# Mutating a nanobody against an Asgard MIP18 family-like protein

The target is a MIP18 family-like domain-containing protein from the Asgard group.

Target sequence: MTPEISLSKENVEKAIKEVMHPEITMSLVDLGIATVKEVNNNKVLFEIAIPFPQVPELIINIFKRDLTAAVKKDFPVATIDFTLRIMTEEEQQRFLKSEQENWKGL

Starting nanobody, numbered sequentially rather than by an antibody scheme: QVQLQESGGGLVQAGGSLRLSCAASGNVGNILGMGWYRQAPGKERELVAGINLFGSTNYADSVKGRFTISRDNAKNTVYLQMNSLKPEDTAVYYCAVLVDPGGEVNSNETYWGQGTQVTVSS

Predicted complex (target, then binder):
Amino acid sequence: MTPEISLSKENVEKAIKEVMHPEITMSLVDLGIATVKEVNNNKVLFEIAIPFPQVPELIINIFKRDLTAAVKKDFPVATIDFTLRIMTEEEQQRFLKSEQENWKGL
Amino acid sequence: QVQLQESGGGLVQAGGSLRLSCAASGNVGNILGMGWYRQAPGKERELVAGINLFGSTNYADSVKGRFTISRDNAKNTVYLQMNSLKPEDTAVYYCAVLVDPGGEVNSNETYWGQGTQVTVSS
């Protein structure tokens, strides 16, 4: 039985550390896609940074689903919200390099 | 379940071109990346080219500049345009698709076609 702990930025970050991109062998955190913006009471706000406006909604919905599931595994009463932004040029270049180096085995 | 139908293989002279096609059917709403692998006799299956859902591509070094992968998401079809073919490109070419089955984190599955023979004569 795991001791019950408060919802915190650090605990949310730990919970999502291993949530992977569906098409890249890197985590959403390591790719710069997912950031914990705010944790208040039982509410978590994530920022999702996408590399291009053309990223399909299917992929964005997978990010949201998997981040939510990871948090709720440890904190089932949490409510999860998201905000979206486009990556900066520097973030895009890092993402593209990471994608090429860590392509899932297709 | 996703079913894959490959076409476009065959016999071609060195320097020639072929275009492979692979159409996915069945439960296609969750297809993510698509791509092509190849396997020559006595060798391991190797990635030739992949294209993810937003169009980013990855190529084996041995085919860069000669092969082009593309996809038509409306038709759930992936293509491989193979130009400047060499005898070393002779192999069975397999279509592969990555599918998100839903429900579980990090649970993607790969589906494989039956393969199409490409033979490049000198």

All structures and binding effects here are model predictions, and experiments might show something different.

Step 1. The nanobody receives L32Y in CDR1 and L98F in CDR3. L32 rests against the target's P22, E23, L58 and I62, and L98 against its E23 and L106. The pair is computed to be unfavorable, so the starting design stays. The model cannot place the variant reliably; perhaps aromatic rings are too bulky for sites that fit leucine.

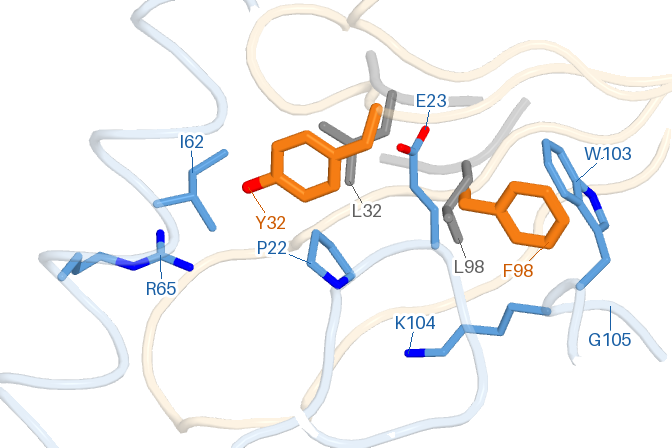
L32Y and L98F, with old side chains gray, new ones orange, and target residues including P22, E23 and W103 blue. Throughout, dashed lines are the polar contacts of just the one model drawn; the text follows the consensus of the predictions, so the two can differ.

Step 2. F54Y changes a CDR2 residue lying on the target's F52 and P56, while N108T changes a CDR3 residue that touches target P22 and hydrogen-bonds to its backbone. The variant comes out far ahead in the prediction, and both mutations are kept. Y54 hydrogen-bonds to the target's H21 and nestles among P51, F52, V55, I59 and F95, while T108 touches P22 without the bond. Tyrosine plausibly suits this greasy pocket because its hydroxyl finds a polar partner there, though T108 may share the credit.

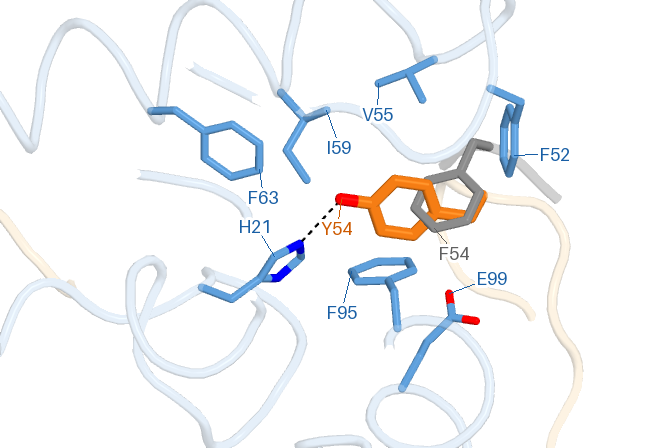
F54Y among target residues including H21, F52, V55 and F95.

Step 3. Next come L98Q and G102A in CDR3, where L98 contacts the target's L106 and G102 grazes its R65. By the model, this variant is less likely to bind than the best design so far. Both new residues keep those contacts, but binder T57 loses its backbone hydrogen bond to target Q100 amid other shifts. Polar glutamine may be a poorer neighbor for the target's leucine.

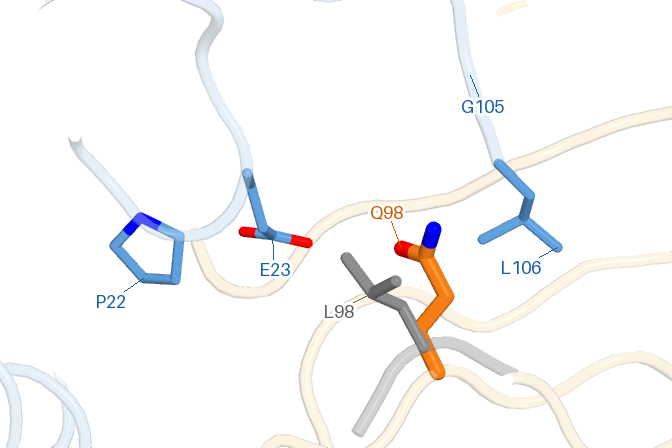
L98Q beside target P22, E23, G105 and L106.

Step 4. L32N replaces the leucine on the target's P22, E23 and L58. D100Y replaces a CDR3 aspartate that touches target I62 and forms a salt bridge with R65. The prediction puts the pair far behind. No dependable pose emerges, but giving up both a nonpolar contact and a charge pair is a likely cost.

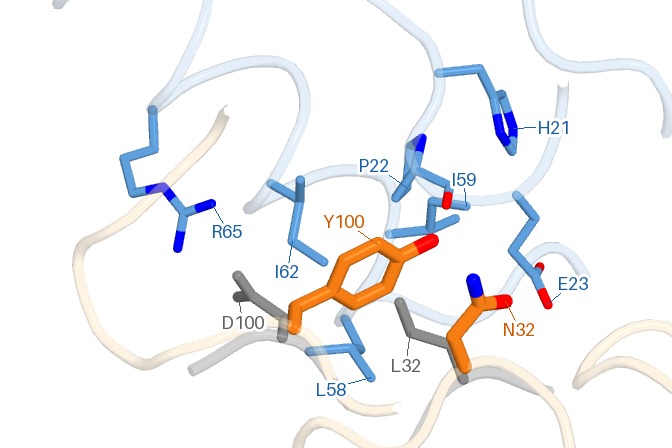
D100Y and L32N, laid onto the earlier design's pose, near target P22, E23, I62 and R65.

Step 5. This step combines L53R in CDR2 with N106V in CDR3. L53 sits on the target's P56 and I59, and its backbone hydrogen-bonds to E23; N106 bonds to the backbone of target E18 and M20. Binding is computed to be much less likely. The variant's placement is uncertain, though arginine would plausibly be uncomfortable carrying its charge into a hydrophobic patch.

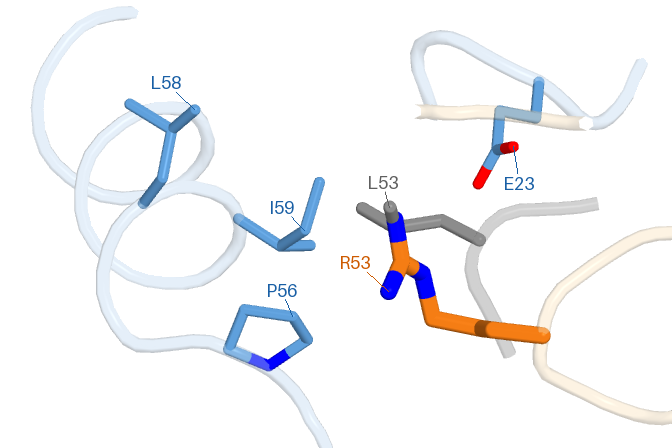
L53R with target E23, P56, L58 and I59.

Step 6. L32K and L98Q replace the leucine on the target's P22, E23 and L58 and the leucine on its L106. Together they are computed to be strongly unfavorable. There is no trustworthy structure to inspect. Lysine could in principle pair with target E23, but the result suggests that any such attraction cannot repay the lost hydrophobic surface.

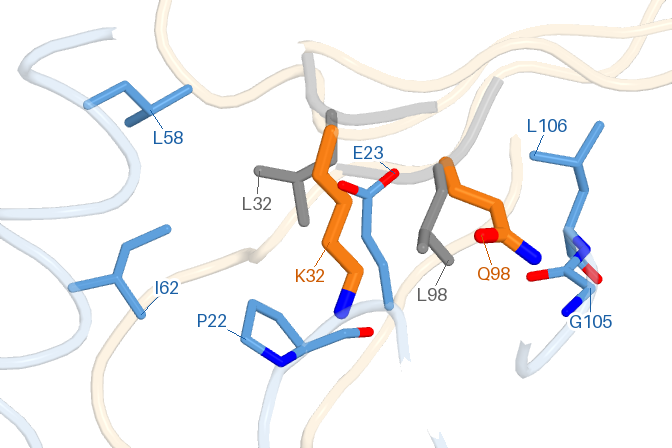
L32K and L98Q, laid onto the earlier design's pose, near target P22, E23, L58 and L106.

Step 7. L32I reshapes the side chain on the target's P22, E23 and L58, and N106L removes the amide bonded to its E18 and M20. The variant falls far behind in the prediction. I32 keeps the same partners and L106 of the binder meets target P22, yet binder G33 and L53 both lose their backbone hydrogen bonds to target E23. Isoleucine branches close to the backbone and may disturb that anchoring, although either mutation could be responsible.

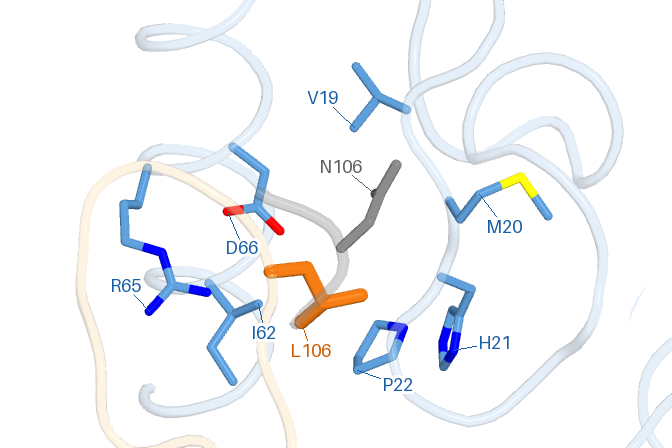
N106L near target residues including M20, P22 and R65.

Step 8. Two glycines gain side chains: G50M in CDR2, which skims the target's W103, and G103R in CDR3, which skims its R65. The model finds the change unfavorable. M50 reaches target W103, G105 and L106, while R103 finds no lasting partner. Binder L47 and L98 lose their hold on target W103 and L106 respectively, so methionine may simply displace existing packing.

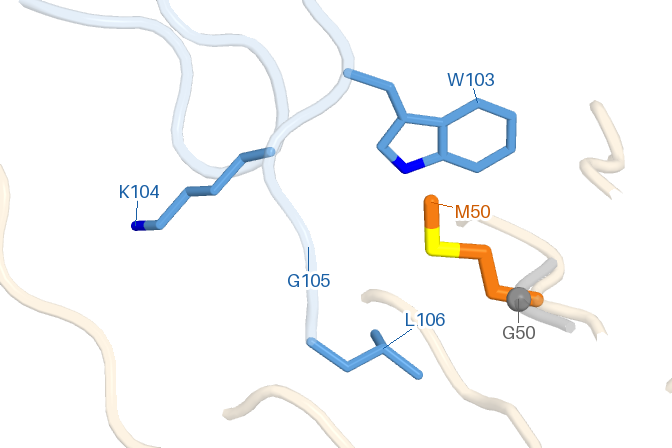
G50M beside target W103, K104, G105 and L106.

Step 9. N30I alters a CDR1 residue at the edge of target L58, and L98I alters the leucine on target L106. By the model, the result is much less likely to bind. I30 now leans on the target's L58 and I62, and I98 retains L106. However, binder L32 lets go of L58, and framework Y37 loses its hydrogen bond to the L106 backbone. The new contacts may come at the expense of better ones.

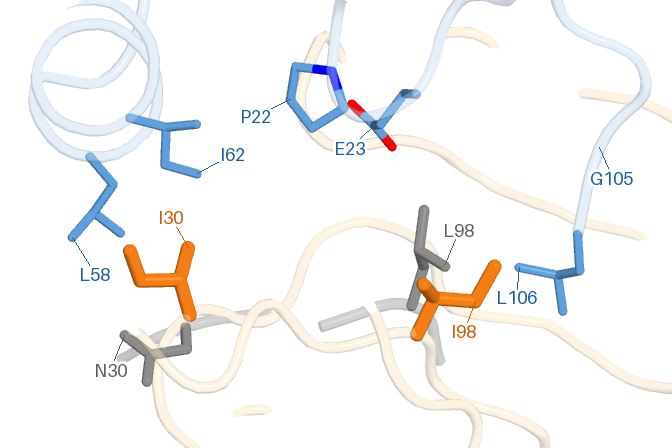
L98I and N30I with target residues including L58, I62 and L106.

Step 10. G103V and T110S both lie in CDR3, where G103 brushes the target's R65 and T110 rests on its L106. Predicted binding is essentially unchanged, and neither mutation is kept. V103 has no steady partner, and S110 only just reaches L106. Unless their effects cancel, both positions seem to contribute little.

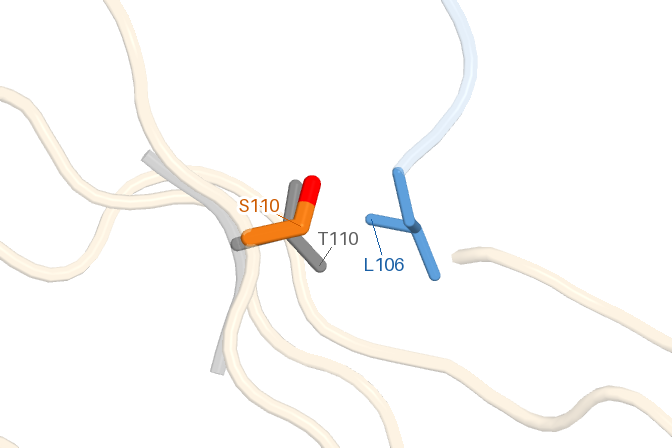
T110S next to target L106.

Step 11. L53F enlarges the residue that lies on the target's P56 and I59 and bonds to E23, while G103Y enlarges the glycine near target R65. The pair is computed to be highly unfavorable. F53 adds target L58 to its neighbors, Y103 makes no stable contact, and binder L98 loses target L106. These modest shifts do not explain so large a drop.

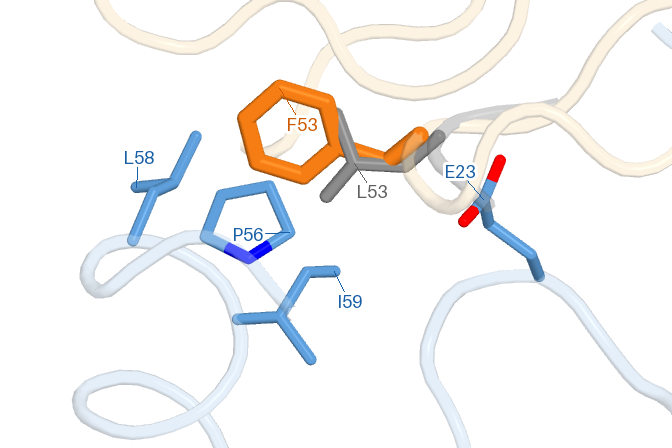
L53F with target E23, P56, L58 and I59.

Step 12. The mutations are G33S in CDR1 and N52D in CDR2. G33 hydrogen-bonds through its backbone to the target's E23, and N52 hydrogen-bonds to its E99. The variant comes out ahead in the prediction and becomes the best design so far. S33 keeps the backbone bond, adds hydrogen bonds to target E23 and W103, and fits against W103. D52 sits near the like charges of E23 and E99, so the small hydroxyl's gains may outweigh some repulsion, though neither mutation is tested alone.

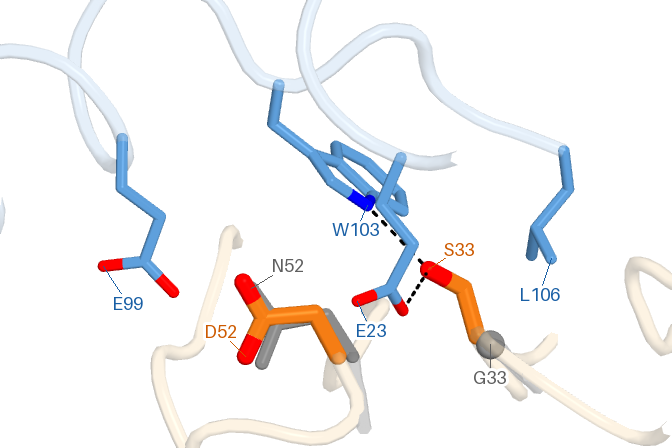
G33S and N52D with target E23, E99, W103 and L106.

Step 13. G29S changes a CDR1 glycine in faint contact with target L58, and E104D shortens a CDR3 residue with no regular partner. The prediction comes out about level, so the best design so far stands. S29 remains marginal and D104 unengaged, as one might expect of mild substitutions at the periphery.

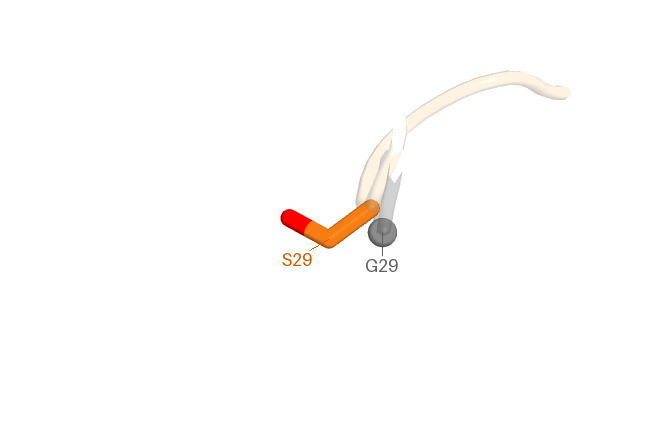
G29S, with no target residue near enough to be drawn.

Step 14. In CDR3, V97R replaces a valine that scarcely reaches target L106, and D100N neutralizes the aspartate that touches target I62 and pairs with R65. The model makes binding far less likely and settles on no reliable pose. Asparagine keeps roughly the shape of aspartate but cannot form the salt bridge, which would fit step 4. A bulky arginine at the base of the loop could also be to blame.

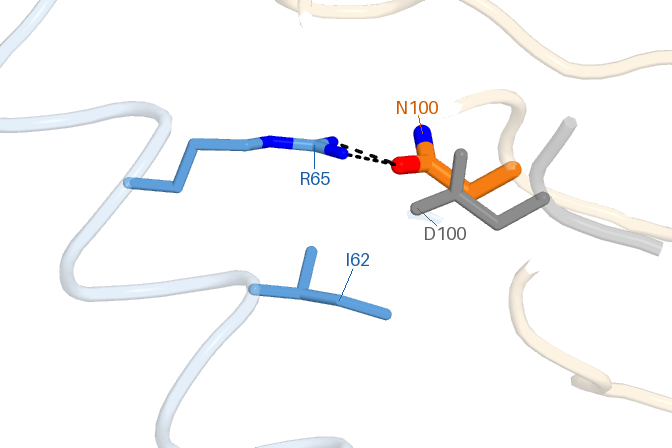
D100N beside target I62 and R65.

Step 15. L32Y returns, now with G102A; L32 contacts the target's P22, E23 and L58, and G102 lightly touches its R65. This combination lands far behind in the prediction. Y32 trades L58 for target I62, A102 has no steady contact, and binder L53 loses its packing against target E23 and P56. The larger ring may push the neighboring loop out of position.

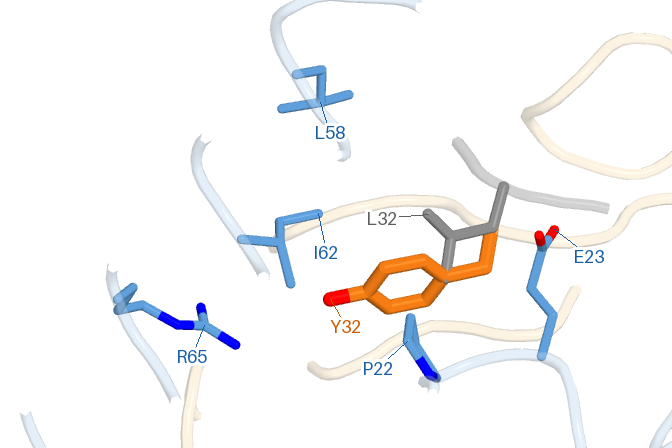
L32Y among target P22, E23, L58, I62 and R65.

Step 16. Y54W is paired with L98I. Y54 hydrogen-bonds to the target's H21 amid P51, F52, V55, F95 and E99, and L98 by now lies against target E23 and K104. The computed effect is strongly unfavorable, and the variant cannot be placed with confidence. Tryptophan lacks the hydroxyl and may overfill the pocket, but L98I also features in the large loss at step 9.

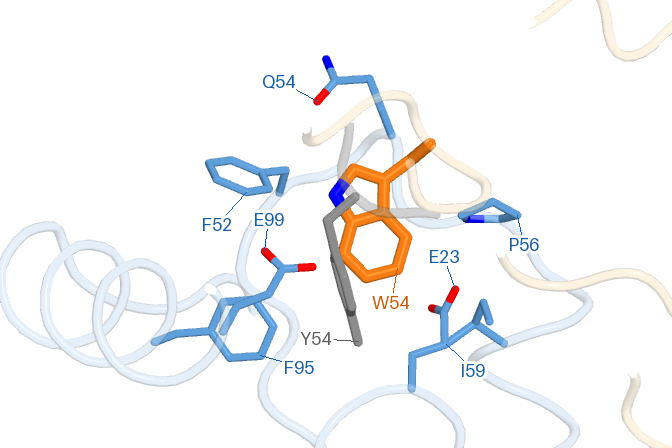
Y54W with target residues including F52, P56, F95 and E99.

Step 17. G29M lengthens the residue on the fringe of target L58, and A96F puts a ring in place of a CDR3 alanine touching target L106. The design is much less likely to bind, by the model. M29 stays peripheral, F96 only grazes target G105, and binder S33 and L47 both lose contact with target W103. The ring probably lacks room beside the target's tail.

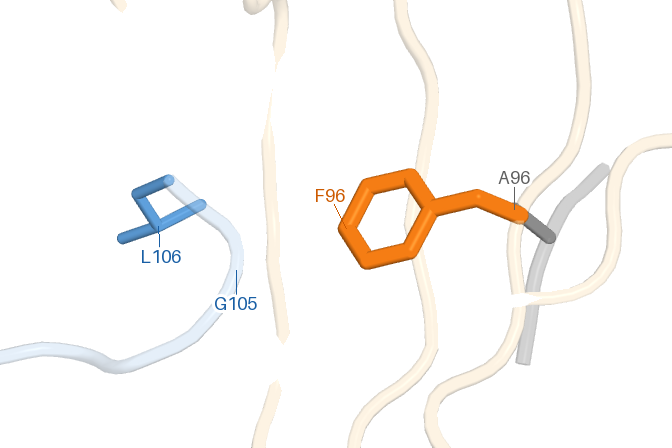
A96F near target G105 and L106.

Step 18. P101N and N106P move a proline along CDR3. P101 has no lasting target contact, while N106 touches target M20 and hydrogen-bonds to its backbone. The pair is computed to be favorable, and both mutations are carried forward. Neither new residue engages the target steadily, and binder V105 loses target D66, so contacts do not explain the gain. Proline restricts the backbone, and relocating it might favor a more suitable loop shape.

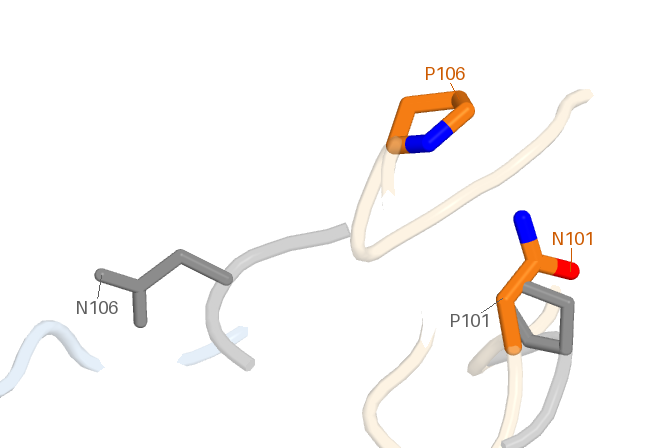
N106P and P101N, with the earlier binder laid onto the variant's pose and no target residue near enough to be drawn.

Step 19. D52V removes the negative charge near the target's E23 and E99, and L98E introduces one where leucine meets target K104. In the prediction, the variant comes out far behind. V52 lies against target E23 and W103, while E98 forms a salt bridge with K104 but also approaches E23. Binder S33 loses its backbone bond to E23 and its contacts with W103, suggesting that the new bridge cannot compensate for disturbing that network.

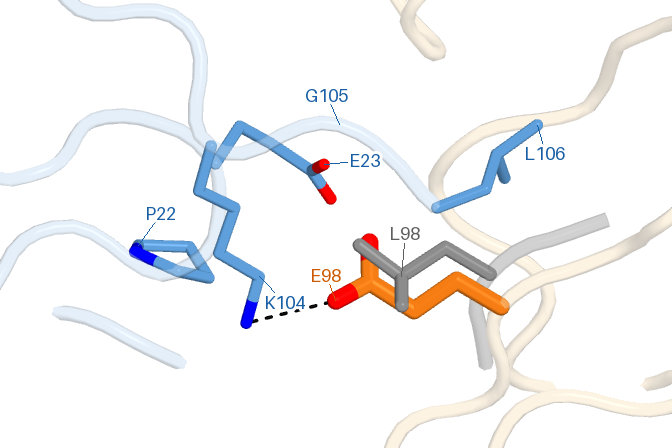
L98E with target P22, E23, K104, G105 and L106.

The best design overall comes from step 18. It carries G33S, N52D, F54Y, P101N, N106P and N108T, and is predicted to be far more likely to bind than the starting nanobody.

Final sequence: QVQLQESGGGLVQAGGSLRLSCAASGNVGNILSMGWYRQAPGKERELVAGIDLYGSTNYADSVKGRFTISRDNAKNTVYLQMNSLKPEDTAVYYCAVLVDNGGEVPSTETYWGQGTQVTVSS

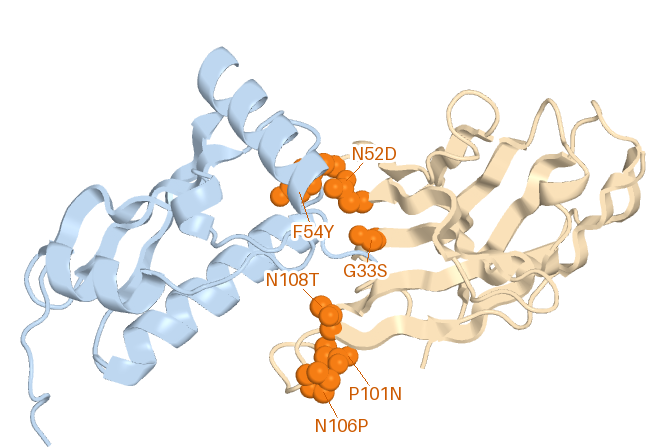
The final complex, with the target pale blue, the binder pale orange, and side chains that differ from the start as orange spheres.

The predictions favor a binder that holds the target's E23 through the backbones of positions 33 and 53, with a small serine at 33 also bonding to E23 and W103. They favor tyrosine at 54, filling the hydrophobic pocket beside target H21, and aspartate at 100, paired with target R65. Leucine is preferred at binder positions 32, 53 and 98, where every variant with a replacement falls behind. Along the target's tail, binder S56, T57 and N58 supply hydrogen bonds to Q100, and T108 supplies one to K104. Binder L47 covers W103, while Y37 and a small A96 meet L106.

The predictions disfavor aromatic, polar or differently branched substitutes for those leucines, bulk at binder positions 50 and 96, tryptophan at 54, and loss of the charge at 100. Binder positions 29, 103, 104 and 110 appear to tolerate mild changes, and 106 accepts proline, although variants with valine or leucine there fare poorly. Because every step changes two residues, these preferences are inferences. Across them, added contacts tend not to help predicted binding when they loosen the existing hold on the target's E23 and W103.